The target is a DUF5783 family protein from Halobacteria, the salt-loving archaea; the label marks a domain of unknown function, and the sequence shown may be only one domain of the full protein.

Target sequence: MATFDPEKFEDKYVHYFPELQRAYKNAFNRINEQYDSTLVHAIDQQVLNESEPFYEEGEFRIELPDDPYDRITGVVVEEEQFETVLEAHIEAIEAELERVFNI

The site is largely helical. Tyr13, Phe17, Leu20, Tyr24 and Phe28 offer a run of aromatic and nonpolar side chains, bordered by polar and acidic residues: Asp44 and Asn49, also helical, Ser51 and Glu52 on a strand, and Asp11 in a loop. A binder here must satisfy both greasy and charged surfaces.

The binder is a nanobody, numbered sequentially along the chain rather than by an antibody scheme.

Starting nanobody: QVQLVESGGGLVQAGGSLRLSCAASGFTFPIIMMHWYRQAPGKEREWVAAINTGTGRTHYADSVKGRFTISRDNAKNTVYLQMNSLKPEDTAVYYCNVIAGAWSSSMDQYWGQGTQVTVSA

Structure prediction before any mutation:
Amino acid sequence: MATFDPEKFEDKYVHYFPELQRAYKNAFNRINEQYDSTLVHAIDQQVLNESEPFYEEGEFRIELPDDPYDRITGVVVEEEQFETVLEAHIEAIEAELERVFNI
Amino acid sequence: QVQLVESGGGLVQAGGSLRLSCAASGFTFPIIMMHWYRQAPGKEREWVAAINTGTGRTHYADSVKGRFTISRDNAKNTVYLQMNSLKPEDTAVYYCNVIAGAWSSSMDQYWGQGTQVTVSA
């Protein structure tokens, strides 16, 4: 694997698609084993599909769409549990990005 | 079914021009990026050009900058590659590539079957 280049992350689809795909898939699999699978699928499909990863100030950050809880349909969940699982999922994505890029 | 149909390839003399088209259909997720790649016999597939379907921003490999132009028609879900000042080293099978889905575990890419471009000296 070539050394991670923050400038190349500006065009992440062109330069880092396999790494991004692996990070998101690995994070999903980990969270899906730890939490309710129906909720994890809903978060992935209805919230994270509109997220975007950035690399800023030496760290990855996942930008979310507005009003994430309000986007969930097809599952009944209290807002506190939703936020707990979403936060864990985001942290897993950030950790997988660091792991895949060796940083 | 998802379908990517390339067209416009052919035989052309050095210095000539060709226009490739890629029509995309059957996608149930938004298309985010459309790319052109190429692969010459015995070589690895290489990226050529990209266009972001939302912003219209374009990007090019150094080897084609100034000669190739990627563009799109959102109404037809079609991307084009205008290839000018063609050189024998541009000889390759040209592949359309689409990234659909989003930043989720469903994010994936899709490939066409390719169209042959042959540039004779």

Most of its contacts come from CDR3. Ile99 packs against Tyr13 and Phe17, Trp103 covers a broad patch from Tyr13 to Glu52, Ser105 hydrogen-bonds to Asp44, and Met107 sits on Phe17 and Leu20. Each mutant below is built on the best design so far, called the template, and compared with it. Structures and outcomes alike are computed, and no experiment has yet tested any of them.

### p.Ser104Arg/p.Met107Thr

The predicted effect of p.Ser104Arg/p.Met107Thr on binding, judged against the template, is a reduction. Both substitutions lie in CDR3. In the template, Ser104 packs against the target's Asp44 and Asn49, while Met107 packs on Phe17 and Leu20 and its backbone hydrogen-bonds to Gln21. Neither new side chain can be placed reliably, so their contacts remain unknown. One plausible inference is that threonine, shorter and more polar than methionine, fills the nonpolar patch less well, but the pair does not show which substitution costs more. The template is unchanged.

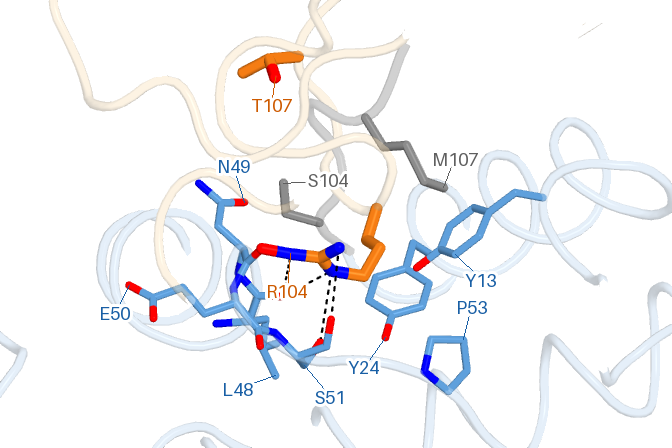
Close-up of p.Ser104Arg/p.Met107Thr, with the old side chains in gray, the new ones in orange and target residues, including Tyr13, Tyr24 and Asn49, in blue. Here and below, any dashes link polar atoms that lie close in one sampled model; the discussion ignores those that don't recur across predictions.

### p.Ile99Arg/p.Ser104Val

Engineered into the template, p.Ile99Arg/p.Ser104Val is predicted to loosen binding to the target by a wide margin. Ile99, in CDR3, packs between the target's Tyr13 and Phe17; Ser104 touches Asp44 and Asn49. The model offers no dependable position for either replacement. Placing a charged arginine where isoleucine meets two aromatic residues probably carries a cost, although the valine may contribute too. Neither substitution is kept.

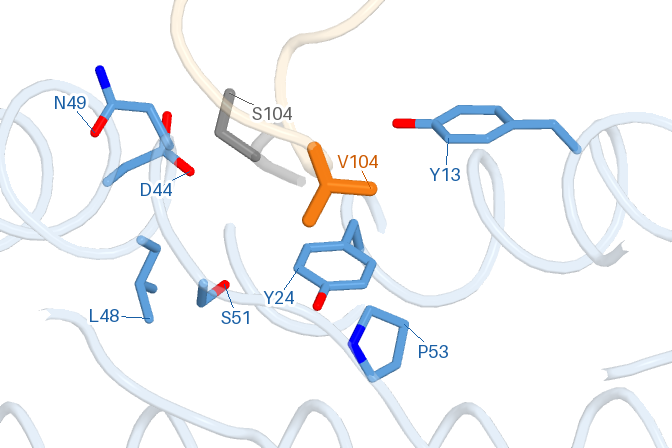
Close-up of p.Ser104Val, laid onto the earlier design's pose, with target residues including Tyr24, Asp44 and Asn49.

### p.Asp108Ser

Scoring p.Asp108Ser suggests essentially unchanged binding to the target. Asp108, near the end of CDR3, hydrogen-bonds to the target's Gln21. Ser108 loses that bond and lies only at the margin of Phe17. The modelled pose also shifts: binder Ile32 leaves Tyr13 for Asn49 and Glu50, His59 gives up its hydrogen bond to Asp11, and Arg57 forms a salt bridge with Glu63. These gains may offset the losses. With no predicted advantage, the substitution is not carried forward.

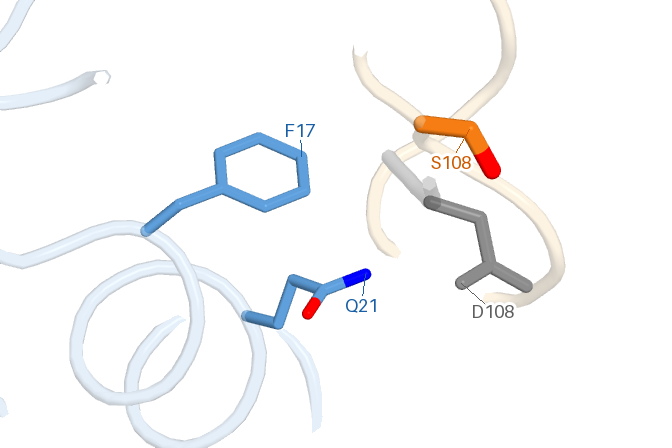
Close-up of p.Asp108Ser beside target residues Phe17 and Gln21.

### p.Ala102Pro

The predicted effect of p.Ala102Pro on binding, judged against the template, is neutral. Ala102, in CDR3, packs on the target's Asn49, whereas Pro102 makes only faint contact with Gln45. Around it the pose rearranges. Trp103 gives up Tyr13 but reaches Asp44 and Gln45, and Trp47 gains Asp11; Ile32 loses Tyr13 and His59 loses its bond to Asp11. Proline stiffens a backbone, which may contribute to the shift, but contacts are exchanged with no clear net benefit. The template keeps alanine.

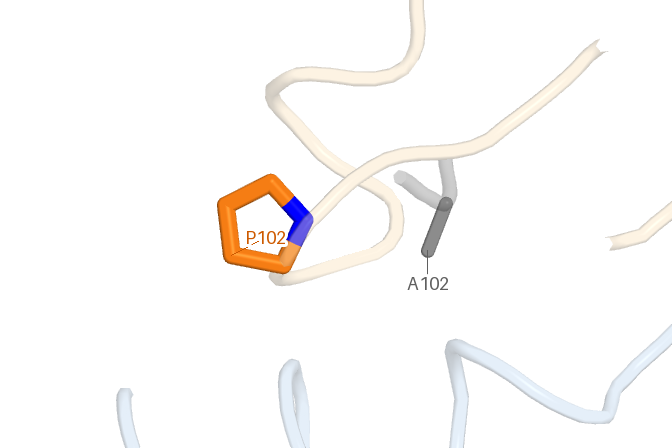
Close-up of p.Ala102Pro, with the old binder laid onto the new pose and no target residue near enough to be drawn.

### p.Ile99Tyr/p.Trp103Phe

Engineered into the template, p.Ile99Tyr/p.Trp103Phe is predicted to loosen binding to the target. Ile99 packs on Tyr13 and Phe17. Trp103 has the widest reach in the loop, covering Lys12, Tyr13, Leu20, Tyr24, Ser51, Glu52 and Pro53, with a hydrogen bond to Tyr13. No trustworthy placement emerges for either new residue. Phenylalanine is smaller than tryptophan and cannot form a side-chain hydrogen bond, which may matter here, but the separate costs cannot be assigned. Both original residues stay.

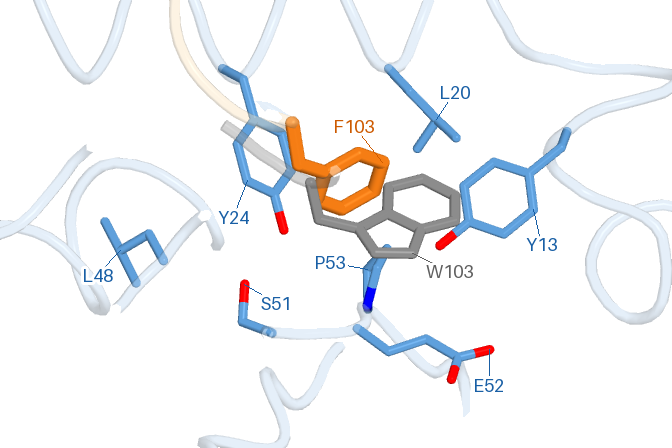
Close-up of p.Trp103Phe with target residues including Tyr13, Tyr24 and Glu52.

### p.Ser105Asp/p.Ser106Arg

Scoring p.Ser105Asp/p.Ser106Arg suggests unchanged binding to the target. Ser105 packs on Phe28 and hydrogen-bonds to Asp44 through both its side chain and its backbone. Asp105 loses these contacts and only grazes Lys25, while residue 106 has no steady target contact before or after. In the shifted pose, the backbone of Gly101 hydrogen-bonds to Asn49, and Trp103 adds Phe17 and Gln21. These new contacts may compensate for those lost. The template is retained.

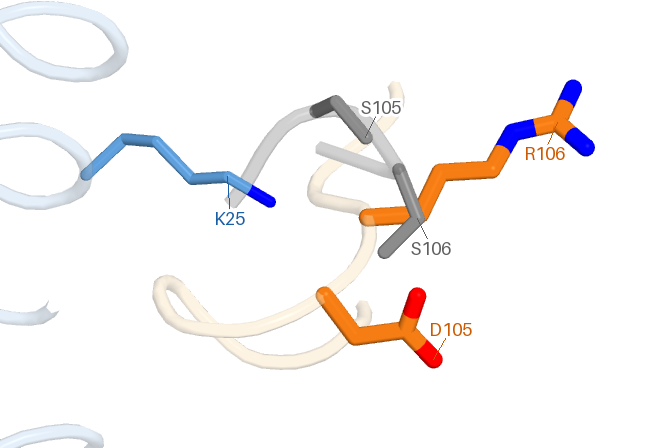
Close-up of p.Ser105Asp/p.Ser106Arg, with the old binder laid onto the new pose near target residue Lys25.

### p.Trp103Lys

The predicted effect of p.Trp103Lys on binding, judged against the template, is an improvement. The broad packing of Trp103 gives way to a more polar set of contacts. Lys103 keeps a hydrogen bond to Tyr13, packs on Tyr24 and Asn49, and forms a salt bridge with Glu52. Its side chain also hydrogen-bonds to the backbone of Ser51, and its own backbone to Asn49. Nearby, Ser104 gains a hydrogen bond to Asp44. The positive charge of lysine plausibly suits acidic Glu52 in this loop. Lys103 is carried into the new template.

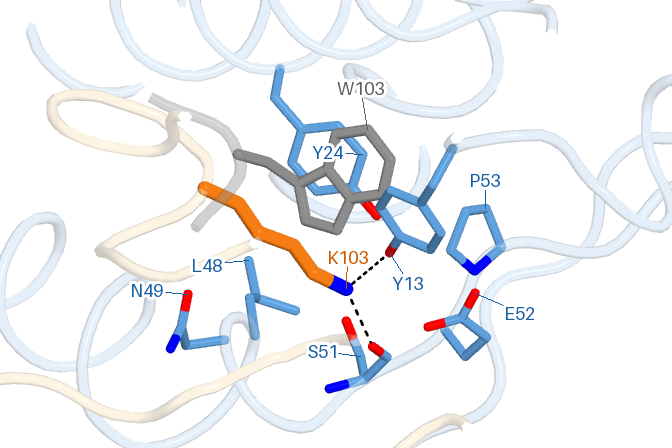
Close-up of p.Trp103Lys, with the old binder laid onto the new pose and target residues including Tyr13, Ser51 and Glu52.

### p.Ala102Pro/p.Lys103Gly

Engineered into the template, p.Ala102Pro/p.Lys103Gly is predicted to tighten binding to the target. Ala102 now has only marginal contacts, whereas Pro102 packs on Tyr13 and its backbone hydrogen-bonds to the same residue. Gly103 gives up the whole lysine network, including the Glu52 salt bridge, and merely skirts Tyr24, Asp44 and their neighbors. Elsewhere, Ser105 packs on Phe28 and Met107 on Tyr24, while Ile32 loses Tyr13 and Ser104 loses Phe28. Nonpolar proline is a reasonable partner for an aromatic ring, but the benefit belongs to the pair. Both substitutions enter the template.

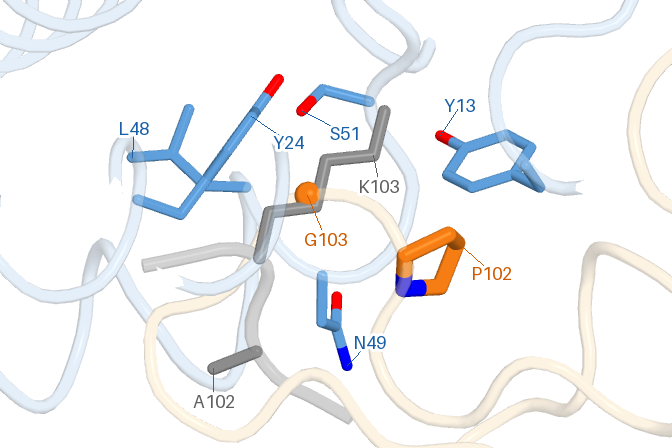
Close-up of p.Ala102Pro/p.Lys103Gly, with the old binder laid onto the new pose and target residues including Tyr13, Tyr24 and Asn49.

### p.Ser105Leu

Scoring p.Ser105Leu suggests much poorer predicted binding to the target. Ser105 packs on Phe28 and makes side-chain and backbone hydrogen bonds to Asp44. Leu105 still meets Phe28 and adds Lys25, but both bonds to Asp44 disappear. The pose moves as well: His59 gains Phe54, while Met107 loses Phe17 and Tyr24. A nonpolar side chain is probably a poor neighbor for charged Asp44, even with Phe28 close by. Serine remains in the template.

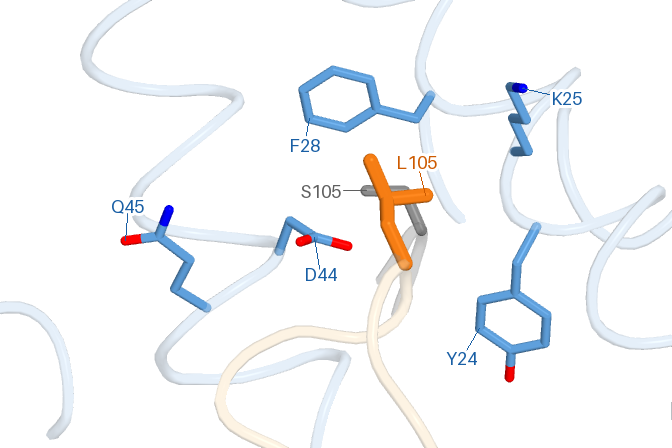
Close-up of p.Ser105Leu with target residues including Lys25, Phe28 and Asp44.

### p.Ser104Phe

The predicted effect of p.Ser104Phe on binding, judged against the template, is neutral. Ser104 packs on Asp44 and Asn49. Phe104 reaches further, to Tyr24, Leu48, Asn49 and Ile93, and its backbone hydrogen-bonds to Asp44. On contacts alone this looks richer, yet no predicted gain follows, and the contacts do not explain why. The template keeps the smaller serine.

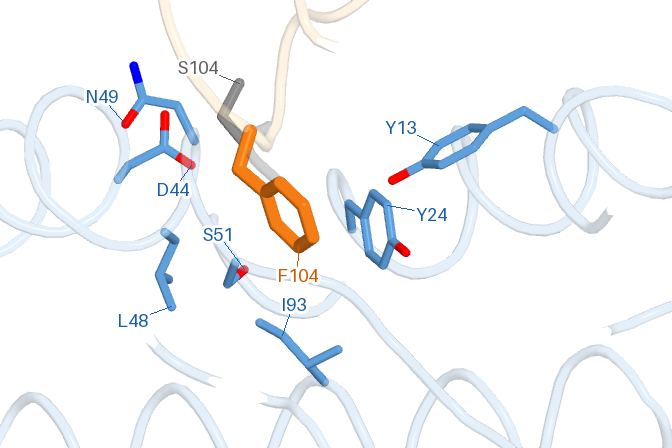
Close-up of p.Ser104Phe with target residues including Tyr24, Asp44 and Ile93.

### p.Ile99Leu

Engineered into the template, p.Ile99Leu is predicted to loosen binding to the target. The substitution is conservative, and both residues pack on Tyr13 and Phe17. The list of partners therefore does not account for the loss. Since leucine and isoleucine have the same size and polarity but branch differently, shape is the likeliest distinction. Isoleucine stays.

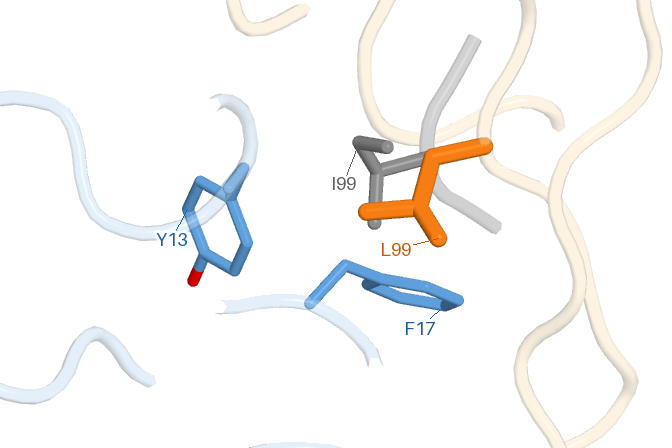
Close-up of p.Ile99Leu against target residues Tyr13 and Phe17.

### p.Gly101Arg/p.Gly103Lys

Scoring p.Gly101Arg/p.Gly103Lys suggests much poorer predicted binding to the target. Gly101 lies at the edge of Asn49, and Arg101 does little more, brushing Asn49 and Ser51. Lys103 recovers the salt bridge with Glu52 and packs on Tyr13 and Tyr24. Other contacts vanish: Trp47 with Asp11, Asn52 with Glu52, and Arg57 with Phe54. Two positive side chains so close in the loop may repel each other, though this double mutant cannot separate their effects. Both glycines remain.

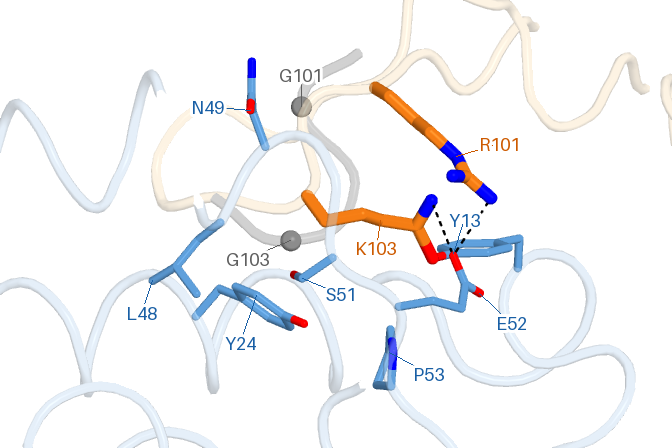
Close-up of p.Gly101Arg/p.Gly103Lys with target residues including Tyr13, Asn49 and Glu52.

### p.Ile32Asn/p.Arg57Lys

The predicted effect of p.Ile32Asn/p.Arg57Lys on binding, judged against the template, is a reduction. Ile32, in CDR1, packs on Glu50; Asn32 instead packs on Asn49 and hydrogen-bonds to its backbone. Arg57, in CDR2, forms a salt bridge with Glu52 and packs on Phe54, whereas Lys57 pairs with Glu63. Asn52 also loses its hydrogen bond to Glu52. The weakened hold on Glu52 may contribute, since lysine keeps the charge but changes partner. The two substitutions cannot be judged separately, and neither is adopted.

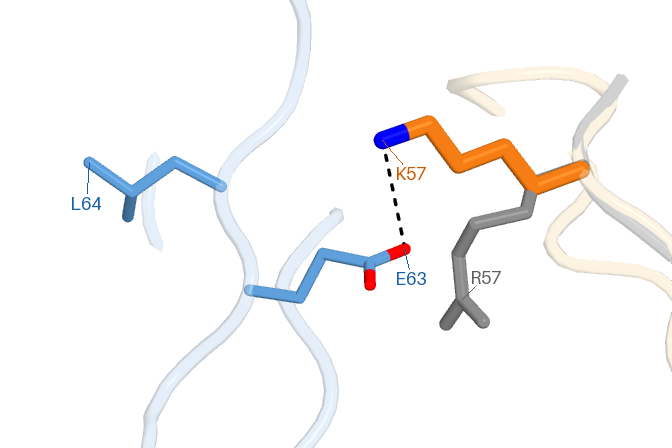
Close-up of p.Arg57Lys, with the old binder laid onto the new pose near target residues Glu63 and Leu64.

### p.Ile99Phe

Engineered into the template, p.Ile99Phe is predicted to loosen binding to the target severely. Ile99 packs on Tyr13 and Phe17, but the model cannot settle on a position for Phe99. An aromatic partner might seem natural beside two aromatic residues; its greater bulk, however, may not fit the space that isoleucine occupies. The template still carries Ile99.

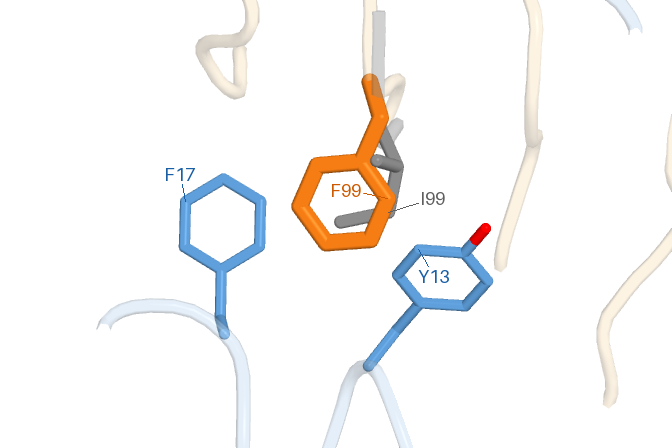
Close-up of p.Ile99Phe against target residues Tyr13 and Phe17.

### p.Gly103Asp

Scoring p.Gly103Asp suggests poorer predicted binding to the target. Gly103 has only glancing contacts, among them Asp44 and Asn49. Asp103 packs on Asp44 and Gln45, which brings two negative charges together, and repulsion between them is a likely cost. Met107 also exchanges Tyr24 for Asn49. Glycine is retained.

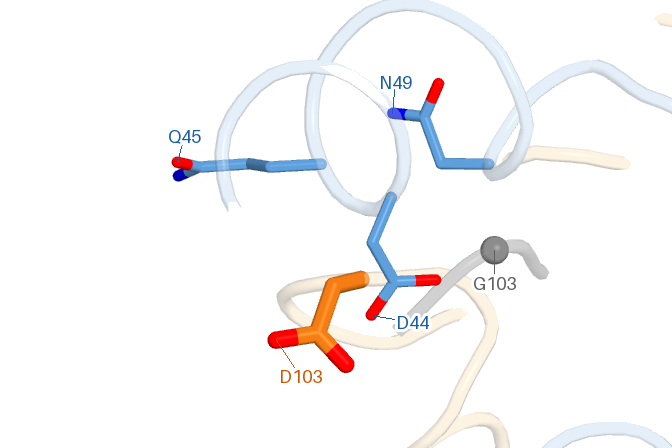
Close-up of p.Gly103Asp, with the old binder laid onto the new pose and target residues Asp44, Gln45 and Asn49.

### p.Ala100Asp/p.Gly101Arg

The predicted effect of p.Ala100Asp/p.Gly101Arg on binding, judged against the template, is an improvement. Residue 100 has no steady target contact as alanine or as aspartate. Gly101 only skims Asn49, while Arg101 packs against it; Arg57 loses its packing on Phe54. The longer arginine side chain plausibly reaches a surface that glycine cannot cover. Any contribution from Asp100 is not visible in the contacts, and the gain cannot be divided between the two. Both substitutions join the template.

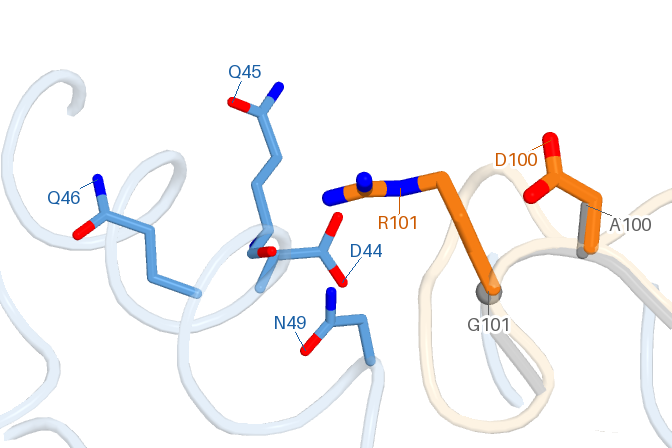
Close-up of p.Ala100Asp/p.Gly101Arg with target residues including Asp44, Gln45 and Asn49.

### p.Gly103Lys/p.Asp108Ser

Engineered into the template, p.Gly103Lys/p.Asp108Ser is predicted to loosen binding to the target severely. Lys103 packs on Gln45 and does not recover the salt bridge with Glu52. Ser108 stays at the fringe of Phe17, where Asp108 also approached Gln21. As the pose shifts, Pro102 loses both its packing and its backbone hydrogen bond to Tyr13, and Asn52 loses Glu52. Arg101 gains a hydrogen bond to the backbone of Ser51, and the backbone of Ser104 gains one to Asp44. The loss of Pro102's hold on Tyr13 may outweigh these gains. Neither substitution is kept.

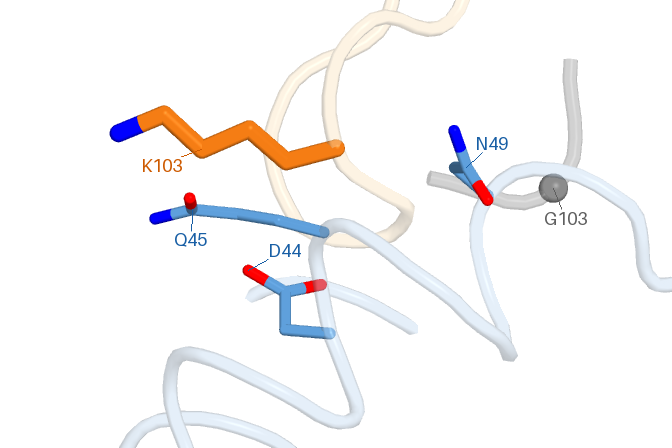
Close-up of p.Gly103Lys in the double mutant with p.Asp108Ser, with the old binder laid onto the new pose and target residues Asp44, Gln45 and Asn49.

### p.Gly103Lys

Scoring p.Gly103Lys suggests much poorer predicted binding to the target. Tested alone, the substitution is enough to produce a large predicted loss in this template. Gly103 skirts Tyr24, Asp44 and Asn49; Lys103 has no reliable modelled placement. Lysine was favorable here when its neighbors were Gly101 and Ala102, but they are now Arg101 and Pro102. Crowding of positive charge beside Arg101 is one possible reason, and the stiffer proline may be another. Gly103 stays.

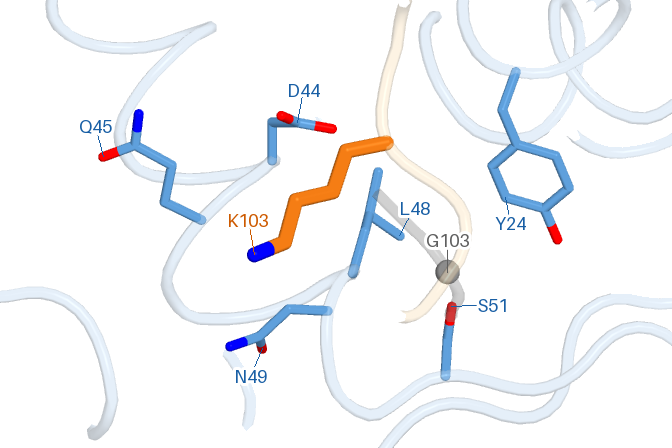
Close-up of p.Gly103Lys, laid onto the earlier design's pose, with target residues including Tyr24, Asp44 and Asn49.

### The resulting design and the demands of the site

The best design overall is the mutant that introduced Asp100 and Arg101. Relative to the starting nanobody it carries p.Ala100Asp/p.Gly101Arg/p.Ala102Pro/p.Trp103Gly, and it is predicted to bind far better, although its modelled interface inspires only moderate confidence.

Final nanobody: QVQLVESGGGLVQAGGSLRLSCAASGFTFPIIMMHWYRQAPGKEREWVAAINTGTGRTHYADSVKGRFTISRDNAKNTVYLQMNSLKPEDTAVYYCNVIDRPGSSSMDQYWGQGTQVTVSA

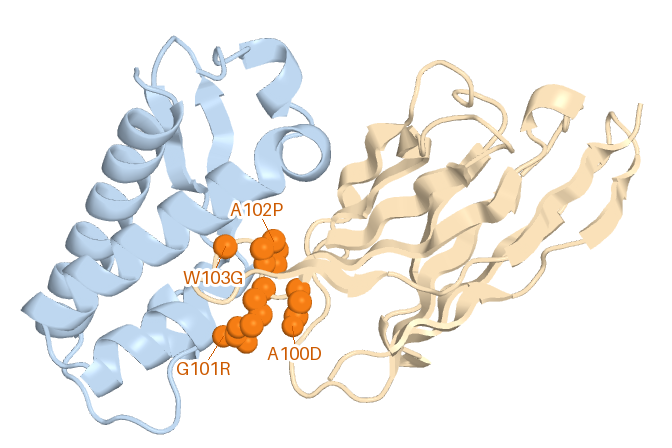
The whole final complex, with the target in pale blue, the binder in pale orange and the side chains that differ from the start shown as orange spheres.

The predictions favor a binder that fills the aromatic patch with compact nonpolar side chains and meets its border with polar or charged ones. Position 99 is the clearest case. Isoleucine fits against Tyr13 and Phe17; leucine alone is worse and phenylalanine alone much worse, while arginine and tyrosine appear only in double mutants that also lose. Met107 covers the same patch, from Tyr13 to Tyr24, and is best kept, though its one replacement was tested alongside another substitution.

Near Asp44, position 105 should stay polar. Serine hydrogen-bonds there and leucine is strongly disfavored, whereas aspartate is tolerated in a pair. Position 104 is more permissive: phenylalanine matches serine without surpassing it, and the losses with arginine or valine came in combinations.

The stretch from 100 to 103 must be considered as a unit. Proline at 102 is neutral beside Trp103 but belongs to an improvement when paired with Gly103, where it contacts Tyr13. Lysine at 103 improves on tryptophan in the original loop, yet is harmful in the final one; there, glycine is the better choice. Aspartate at 103, close to Asp44, is also best avoided. Arg101 can cover Asn49, but its benefit is established only together with Asp100.

At the acidic edge, Arg57 pairs with Glu52 and Glu63 in the final model, and Asn52 hydrogen-bonds to Glu52. Keeping both is prudent, although Arg57 was never tested alone. Asp108 appears dispensable, since serine alone is neutral in the starting design. The broader lesson is that a longer contact list does not guarantee a better prediction, and that a substitution should be retested whenever its neighbors change.